One glutamate at the end of a helix stands out on the target, an Spx/MgsR family transcriptional regulator: three loops of the starting antibody Fv converge on it. Every structure here, like every gain or loss, is computed rather than measured.

Target: MITIFTNPISIESLKAKEWLDESDIPYVEREYFDELVTLDEIKQMMTLTELGAEDLIAPEYLSLVKGTVANETVSLSELIDFIQEEPRLLKNPIIFDDKRLMTGFNEDEIQKFIPKEILSIEELDYFTEE

Starting design: VH: EVQLVQSGAEVKKPGESLKISCQAFGYILSDLYIEWIRQMPGQGLEWIGLISRLFSDANYNENFKGQATLSADKSSSTAYLQWSSLKASDTAMYFCARRRIRRATEYYTDYWGQGTMVTVSS VL: DVVMTQTPLSLPVTPGEPASISCTSGQSLVDSRGHTTYHWYLQKPGQSPKLLIYKVSNRYSGVPDRFSGSGSGTDFTLKISRVEAEDVGVYFCSQSNRYSTTFGQGTKLEIK

A model of the two together, with the target as the first chain:
Amino acid sequence: MITIFTNPISIESLKAKEWLDESDIPYVEREYFDELVTLDEIKQMMTLTELGAEDLIAPEYLSLVKGTVANETVSLSELIDFIQEEPRLLKNPIIFDDKRLMTGFNEDEIQKFIPKEILSIEELDYFTEE
Amino acid sequence: EVQLVQSGAEVKKPGESLKISCQAFGYILSDLYIEWIRQMPGQGLEWIGLISRLFSDANYNENFKGQATLSADKSSSTAYLQWSSLKASDTAMYFCARRRIRRATEYYTDYWGQGTMVTVSS
Amino acid sequence: DVVMTQTPLSLPVTPGEPASISCTSGQSLVDSRGHTTYHWYLQKPGQSPKLLIYKVSNRYSGVPDRFSGSGSGTDFTLKISRVEAEDVGVYFCSQSNRYSTTFGQGTKLEIK
Repeated sequence: MITIFTNPISIESLKAKEWLDESDIPYVEREYFDELVTLDEIKQMMTLTELGAEDLIAPEYLSLVKGTVANETVSLSELIDFIQEEPRLLKNPIIFDDKRLMTGFNEDEIQKFIPKEILSIEELDYFTEE
Repeated sequence: EVQLVQSGAEVKKPGESLKISCQAFGYILSDLYIEWIRQMPGQGLEWIGLISRLFSDANYNENFKGQATLSADKSSSTAYLQWSSLKASDTAMYFCARRRIRRATEYYTDYWGQGTMVTVSS
Repeated sequence: DVVMTQTPLSLPVTPGEPASISCTSGQSLVDSRGHTTYHWYLQKPGQSPKLLIYKVSNRYSGVPDRFSGSGSGTDFTLKISRVEAEDVGVYFCSQSNRYSTTFGQGTKLEIK
């Protein structure tokens, strides 16, 4: 099941939802401004990233997040606390299932969420009806 | 060790404007949200508004919209309260304070500045 | 806006005896988000307010355990099991959501 962490005002979130709807791919929408991000949600997303939590942080805030404690290493729990305090630090949207994650909207990258079996079945039904 | 240091006391005449500063001496992510509260002499606390220091968006008490303006300098650790066209009834102690948002459900104010006394007299 | 009503407004107490302050919210700020938190502050004479109890019943760091908070819905209570001279000041209840805060009128606690 695909989850979209969205800002409902974001143009990229709208584009991602439209693409999934037009592709007949089910998803669950999770709006993180109204319901704050949980620890379990952050941990789940982090397992799907290459660099961990910093892959979830919007680029313009990376230096702030990395420098959160002067001359000290920021712990994972401290970073999660900052994300929960201010979800606007996150990239928007974050799109993921149990195997993969992407951020923002990219029409080429989002295609990785198309189930091959579903697409193949629909193509076979189309060609065999004649 | 969050510290909020406010600008000094001011004496004003009716019709003049006011700009109070609130300087935070901590890391910006530790004190992202600054709110402003005033206390007229011998009276209770009146909430004025809340600002995000990083995003500069503000929420106001409806009673003070059009009079109070909150701002923050993104490159410094300073938030500002501006008040247009002061009246004698605006004589009060003005506080800035840090608002915390923890675990989705914890919204509390844990550090207060020392206050700025503003006296408006004709 | 939301009205918060404290009772009593003035509370003379003999040292060593208990004290109780009530706070009632006329309407919760929670309507749009489902999340609102209630707090108690003490303003000692000549000082800025300080947080005592957050989220109904949690004592803030450094607050003595003679202070306790309770309540549900729109009715909240602060209790001091044995009042000491240093507890003199004005007590405020408050209600906060993510975007705003409302304060009660204050209760002035004095030593008889």

H: and L: mark the antibody's heavy and light chains, each numbered sequentially. Unprefixed residues belong to the target. Each step modifies the parent sequence, the best design so far, and is compared with it.

## Step 1

Neither H:Arg103 nor H:Thr105 touches the target steadily. What happens with glycine in place of H:Arg103 and glutamate in place of H:Thr105?

Prediction: The modelled interface improves, and both substitutions are kept. H:Gly103 grazes Leu36 and Gln84, H:Glu105 finds no steady partner, and the pose shifts, bringing H:Leu32 against Glu85. Glycine may let the loop settle, though neither substitution is tested alone.

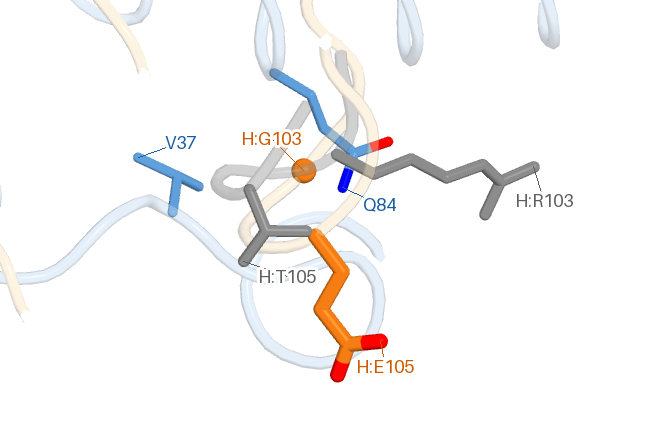
Glycine in place of H:Arg103 and glutamate in place of H:Thr105, with Val37 and Gln84 (old side chains gray, new orange, target blue). Only one of the repeated predictions is pictured each time, with dashes for its possible hydrogen bonds; the text goes by what most predictions agree on, which may be fewer bonds.

## Step 2

H:Asp31 lacks a steady contact, while H:Arg102 forms a salt bridge with Asp81. How do valine in place of H:Asp31 and lysine in place of H:Arg102 fare?

Prediction: The variant outperforms in silico and becomes the parent sequence. H:Val31 stays unengaged and H:Lys102 only brushes Asp81. The gain may come from another shift in pose: H:Tyr27 hydrogen-bonds to Glu78, and H:Ser30 and H:Leu32 meet Phe82.

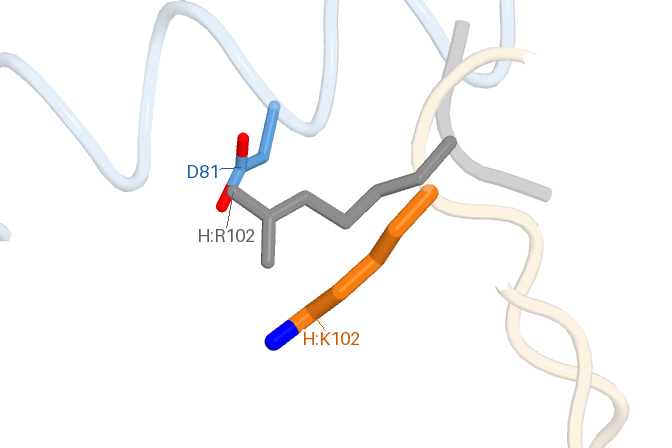
Lysine in place of H:Arg102, with Asp81.

## Step 3

H:Leu54 rests on Tyr61, and H:Ala104 grazes Leu36. What follows from isoleucine in place of H:Leu54 and glycine in place of H:Ala104?

Prediction: This design is predicted to bind more tightly, and both substitutions carry forward. H:Ile54 contacts Glu60 and Tyr61, while H:Gly104 remains peripheral. H:Leu29 gains packing and a backbone hydrogen bond with Tyr61, which H:Phe55 releases. Isoleucine's earlier branching may suit this helix.

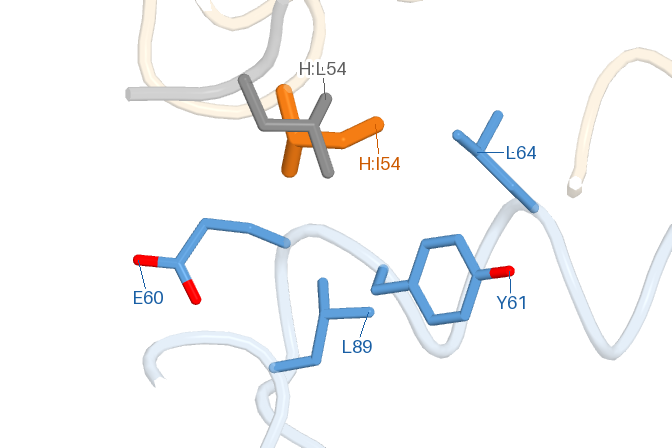
Isoleucine in place of H:Leu54, with Glu60, Tyr61 and Leu64.

## Step 4

H:Ser30 lies against Phe82, and H:Ile101 against Glu85. What about isoleucine in place of H:Ser30 and glutamine in place of H:Ile101?

Prediction: The variant is less likely to bind, by the model, and is dropped. H:Ile30 keeps Phe82 and H:Gln101 makes a backbone hydrogen bond to Glu85. However, H:Tyr27 loses Phe82 and H:Leu29 loses Tyr61, perhaps because extra bulk crowds their loop.

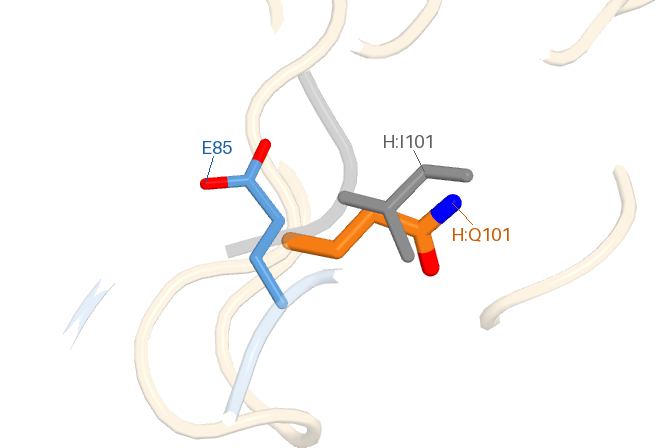
Glutamine in place of H:Ile101, with Glu85.

## Step 5

H:Tyr27 touches Glu72, Glu78 and Phe82; H:Leu32 touches Phe82, Glu85 and Leu89. What do lysine in place of H:Tyr27 and glutamine in place of H:Leu32 do?

Prediction: The modelled interface deteriorates, so the parent sequence stays. H:Lys27 pairs with Glu78, and H:Gln32 retains only Glu85. One salt bridge probably cannot repay the hydrophobic contacts both positions give up.

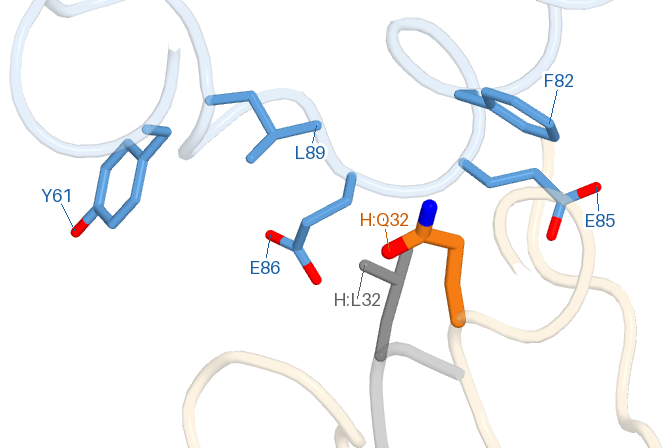
Glutamine in place of H:Leu32, with Phe82, Glu85 and Leu89.

## Step 6

H:Tyr33 hydrogen-bonds to Glu86 and, like H:Ile101, leans on Glu85. How do arginine in place of H:Tyr33 and valine in place of H:Ile101 compare?

Prediction: The pair is predicted to be severely damaging and is discarded. H:Val101 keeps Glu85, and H:Arg33 forms salt bridges with both glutamates. It also approaches Arg88, where repulsion may compound the loss of the ring.

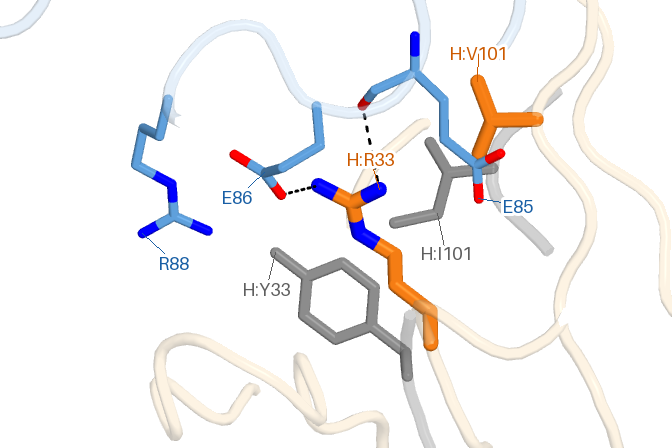
Arginine in place of H:Tyr33 and valine in place of H:Ile101, with Glu85, Glu86 and Arg88.

## Step 7

H:Tyr27 spans Glu72, Glu78 and Phe82, while H:Ile54 covers Glu60 and Tyr61. What results from arginine in place of H:Tyr27 and phenylalanine in place of H:Ile54?

Prediction: The design is predicted to bind far more weakly and is set aside. H:Arg27 pairs with Glu72 and Glu78 but leaves Phe82, and H:Phe54 moves to Leu64. Shape seems to matter more here than matching charge.

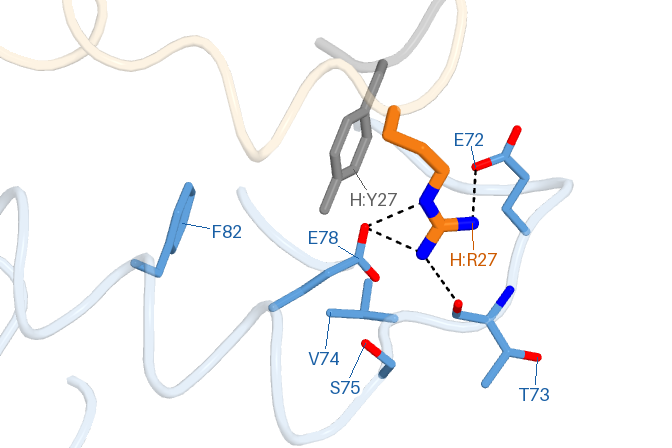
Arginine in place of H:Tyr27, with Glu72, Glu78 and Phe82.

## Step 8

H:Ser52 skims Glu86 and Arg88, and H:Arg99 skims Glu85. What happens with lysine in place of H:Ser52 and asparagine in place of H:Arg99?

Prediction: By the model, this variant is much less likely to bind, and the parent sequence stands. Its position on the target is too uncertain for contacts to explain the result.

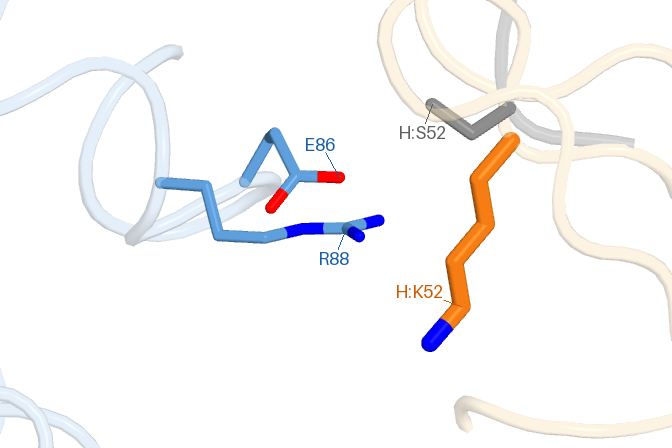
Lysine in place of H:Ser52, overlaid on the parent's pose, with Glu86 and Arg88.

## Step 9

H:Ser30 meets Phe82, and H:Ile54 meets Glu60 and Tyr61. How do valine in place of H:Ser30 and histidine in place of H:Ile54 fare?

Prediction: They underperform heavily in silico, and neither is kept. H:Val30 holds Phe82 while H:Tyr27 loses it, and H:His54 contacts Leu64 instead of isoleucine's partners. As in step 7, a ring may fit poorly beside Tyr61.

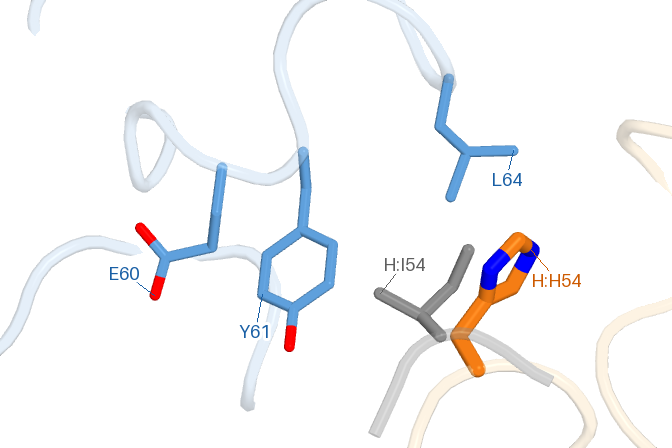
Histidine in place of H:Ile54, with Glu60, Tyr61 and Leu64.

## Step 10

H:Tyr27 and H:Ser30 share Phe82, the tyrosine also reaching Glu72 and Glu78. What about valine in place of H:Tyr27 and leucine in place of H:Ser30?

Prediction: The combination is predicted to be damaging and is dropped. H:Leu30 still touches Phe82, but H:Val27 has no lasting contact, probably being too short to reach tyrosine's partners.

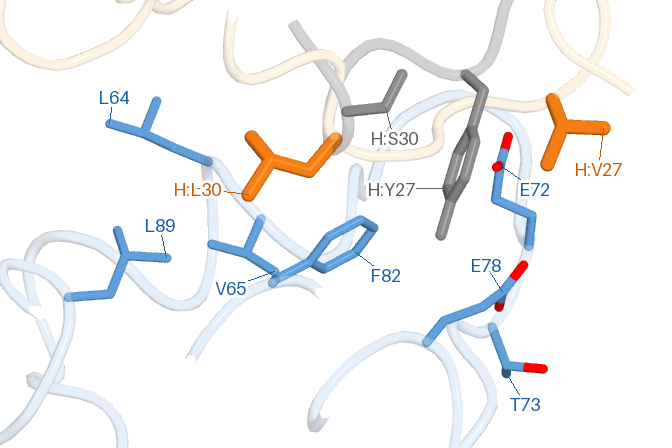
Valine in place of H:Tyr27 and leucine in place of H:Ser30, with Glu72, Glu78 and Phe82.

## Step 11

H:Leu32 nestles among Phe82, Glu85 and Leu89; L:Leu29 has no steady partner. What follows from proline in place of each?

Prediction: The modelled interface deteriorates sharply, leaving the parent sequence unchanged. H:Pro32 keeps only Phe82, L:Pro29 stays unengaged, and H:Tyr27 loses its Glu78 hydrogen bond. Proline's constrained backbone could distort either loop.

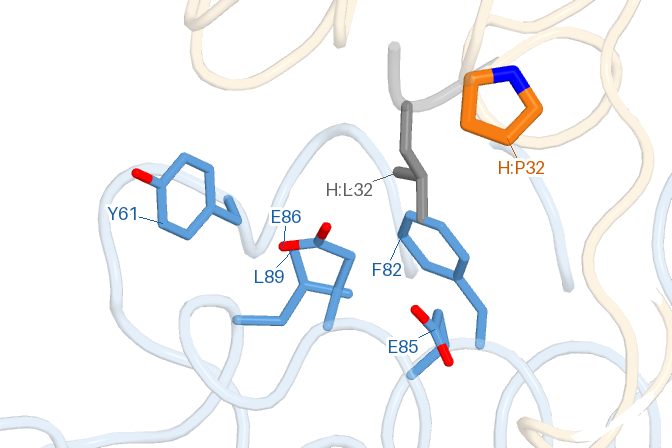
Proline in place of H:Leu32, with Phe82, Glu85 and Leu89.

## Step 12

H:Ser30 contacts Phe82, and H:Phe55 contacts Glu60, Glu86, Arg88 and Leu89. What do aspartate in place of H:Ser30 and methionine in place of H:Phe55 do?

Prediction: Much weaker binding is predicted, and both are discarded. H:Asp30 hardly reaches Phe82, and H:Met55 trades Glu60 and Leu89 for Tyr61. A carboxylate probably suits Phe82 poorly, and methionine lacks a ring's broad face.

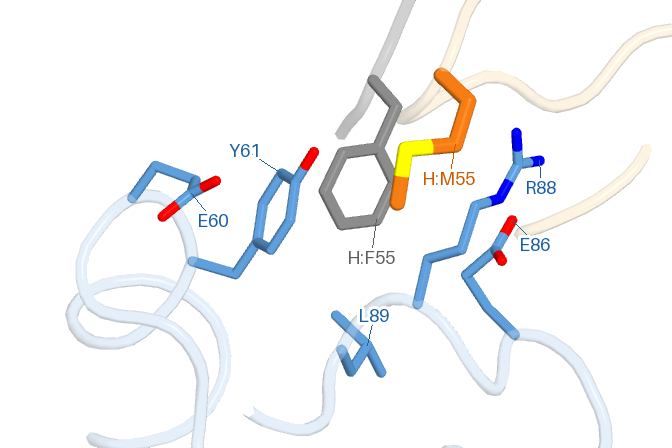
Methionine in place of H:Phe55, with Tyr61, Glu86, Arg88 and Leu89.

## Step 13

H:Ile101 rests on Glu85, and L:Arg33 on Leu36. How do proline in place of H:Ile101 and lysine in place of L:Arg33 compare?

Prediction: The variant greatly underperforms in silico and is set aside. H:Pro101 retains Glu85, while L:Lys33 merely brushes Leu36. These small local changes do not explain so large a loss.

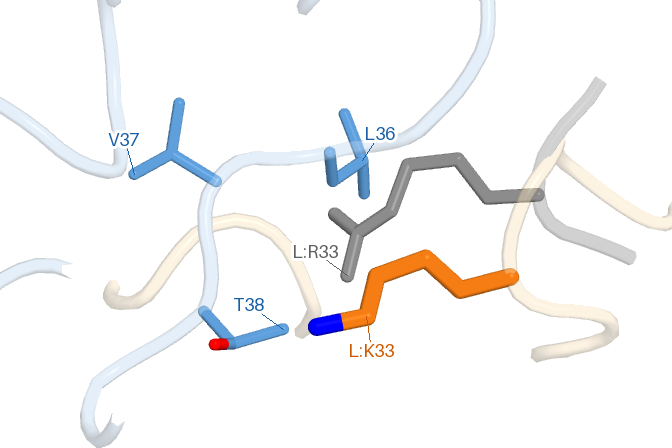
Lysine in place of L:Arg33, with Leu36, Val37 and Thr38, the old binder overlaid on the new pose.

## Step 14

H:Leu32 touches Phe82, Glu85 and Leu89, and H:Tyr33 touches Glu85 and Glu86. What results from proline in place of H:Leu32 and arginine in place of H:Tyr33?

Prediction: Together they are predicted to be highly damaging, and neither is kept. H:Pro32 holds only Glu85, and H:Arg33 pairs with Glu86 but again sits near Arg88. Lost packing and repulsion may both contribute.

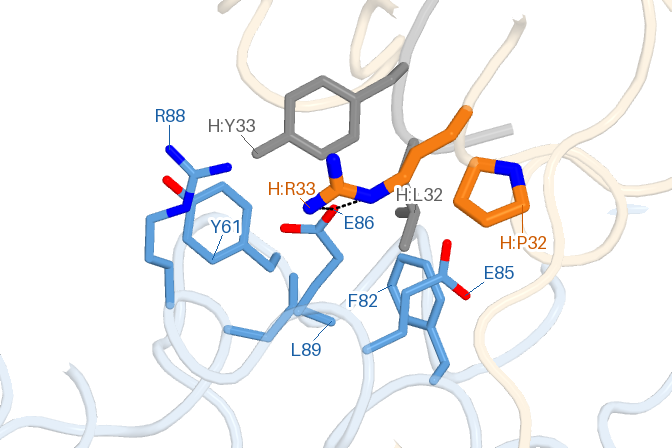
Proline in place of H:Leu32 and arginine in place of H:Tyr33, with Phe82, Glu85, Glu86 and Arg88.

## Step 15

H:Tyr27 lies across Glu72, Glu78 and Phe82, and H:Arg100 forms a salt bridge with Glu85. What happens with lysine in place of each?

Prediction: Binding becomes far less likely, by the model, so the parent sequence remains. H:Lys27 pairs with Glu78, and H:Lys100 with Asp81 and Glu85. Yet H:Lys27 misses Phe82 and H:Leu32 loses Leu89, suggesting that added salt bridges cannot replace packing.

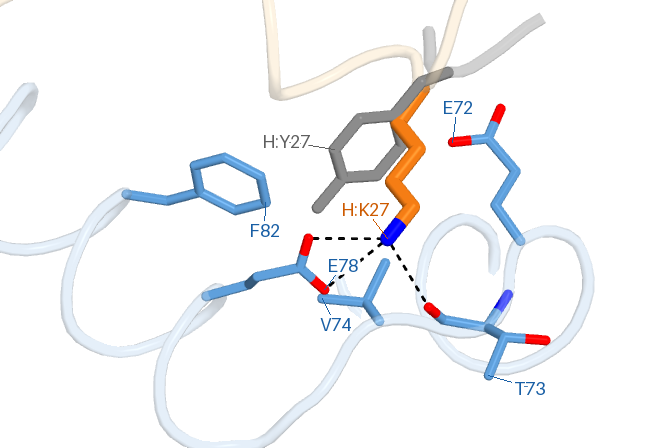
Lysine in place of H:Tyr27, with Glu72, Glu78 and Phe82.

## Step 16

H:Arg53 grazes Leu64, and H:Arg100 pairs with Glu85. How do lysine in place of H:Arg53 and threonine in place of H:Arg100 fare?

Prediction: The modelled interface deteriorates greatly, and the variant is dropped. Neither new residue keeps a steady contact. Short, uncharged threonine cannot form the Glu85 salt bridge, which plausibly contributes.

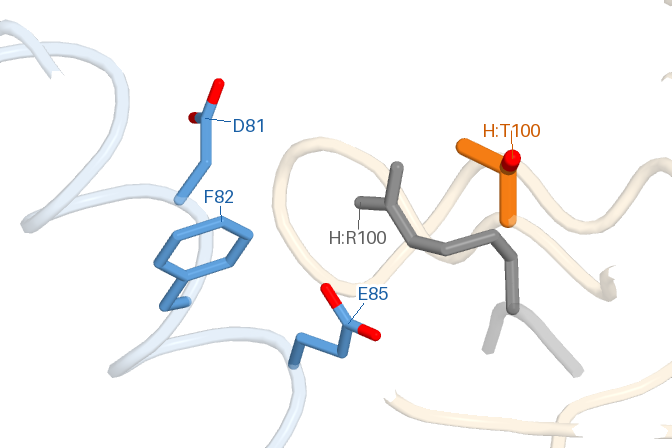
Threonine in place of H:Arg100, with Asp81, Phe82 and Glu85.

## What the predictions favor

The best design comes from step 3. It carries all six substitutions from steps 1 to 3 and far outperforms the starting design in silico, with a confidently modelled interface.

Final design: VH: EVQLVQSGAEVKKPGESLKISCQAFGYILSVLYIEWIRQMPGQGLEWIGLISRIFSDANYNENFKGQATLSADKSSSTAYLQWSSLKASDTAMYFCARRRIKGGEEYYTDYWGQGTMVTVSS VL: DVVMTQTPLSLPVTPGEPASISCTSGQSLVDSRGHTTYHWYLQKPGQSPKLLIYKVSNRYSGVPDRFSGSGSGTDFTLKISRVEAEDVGVYFCSQSNRYSTTFGQGTKLEIK

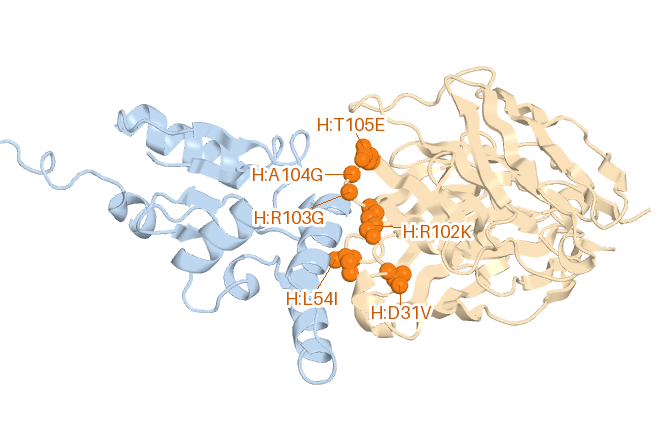
The final complex, with the target pale blue, the binder pale orange and side chains that differ from the start as orange spheres.

Substitutions come in pairs, so individual preferences are inferences. The predictions favor a heavy-chain first loop that covers hydrophobic surface: aromatic H:Tyr27, small H:Ser30 and aliphatic H:Leu32 around Phe82, with H:Leu29 against Tyr61, Leu64 and Val65. Every unsuccessful variant with a reliable pose loses the backbone hydrogen bond from H:Leu29 to Tyr61.

They also favor branched H:Ile54 beside Glu60 and Tyr61, aromatic H:Phe55 over Leu89, and neutral H:Tyr33 at Glu86. Glu85 is held by aliphatic H:Ile101, positive H:Arg100 and a bond from L:Arg98 to its backbone, while acidic H:Asp57 pairs with Arg88.

The predictions disfavor prolines in the loops tested, rings at H:54, larger side chains at H:30, and trading either contacting tyrosine for a positive charge, however acidic its surroundings look.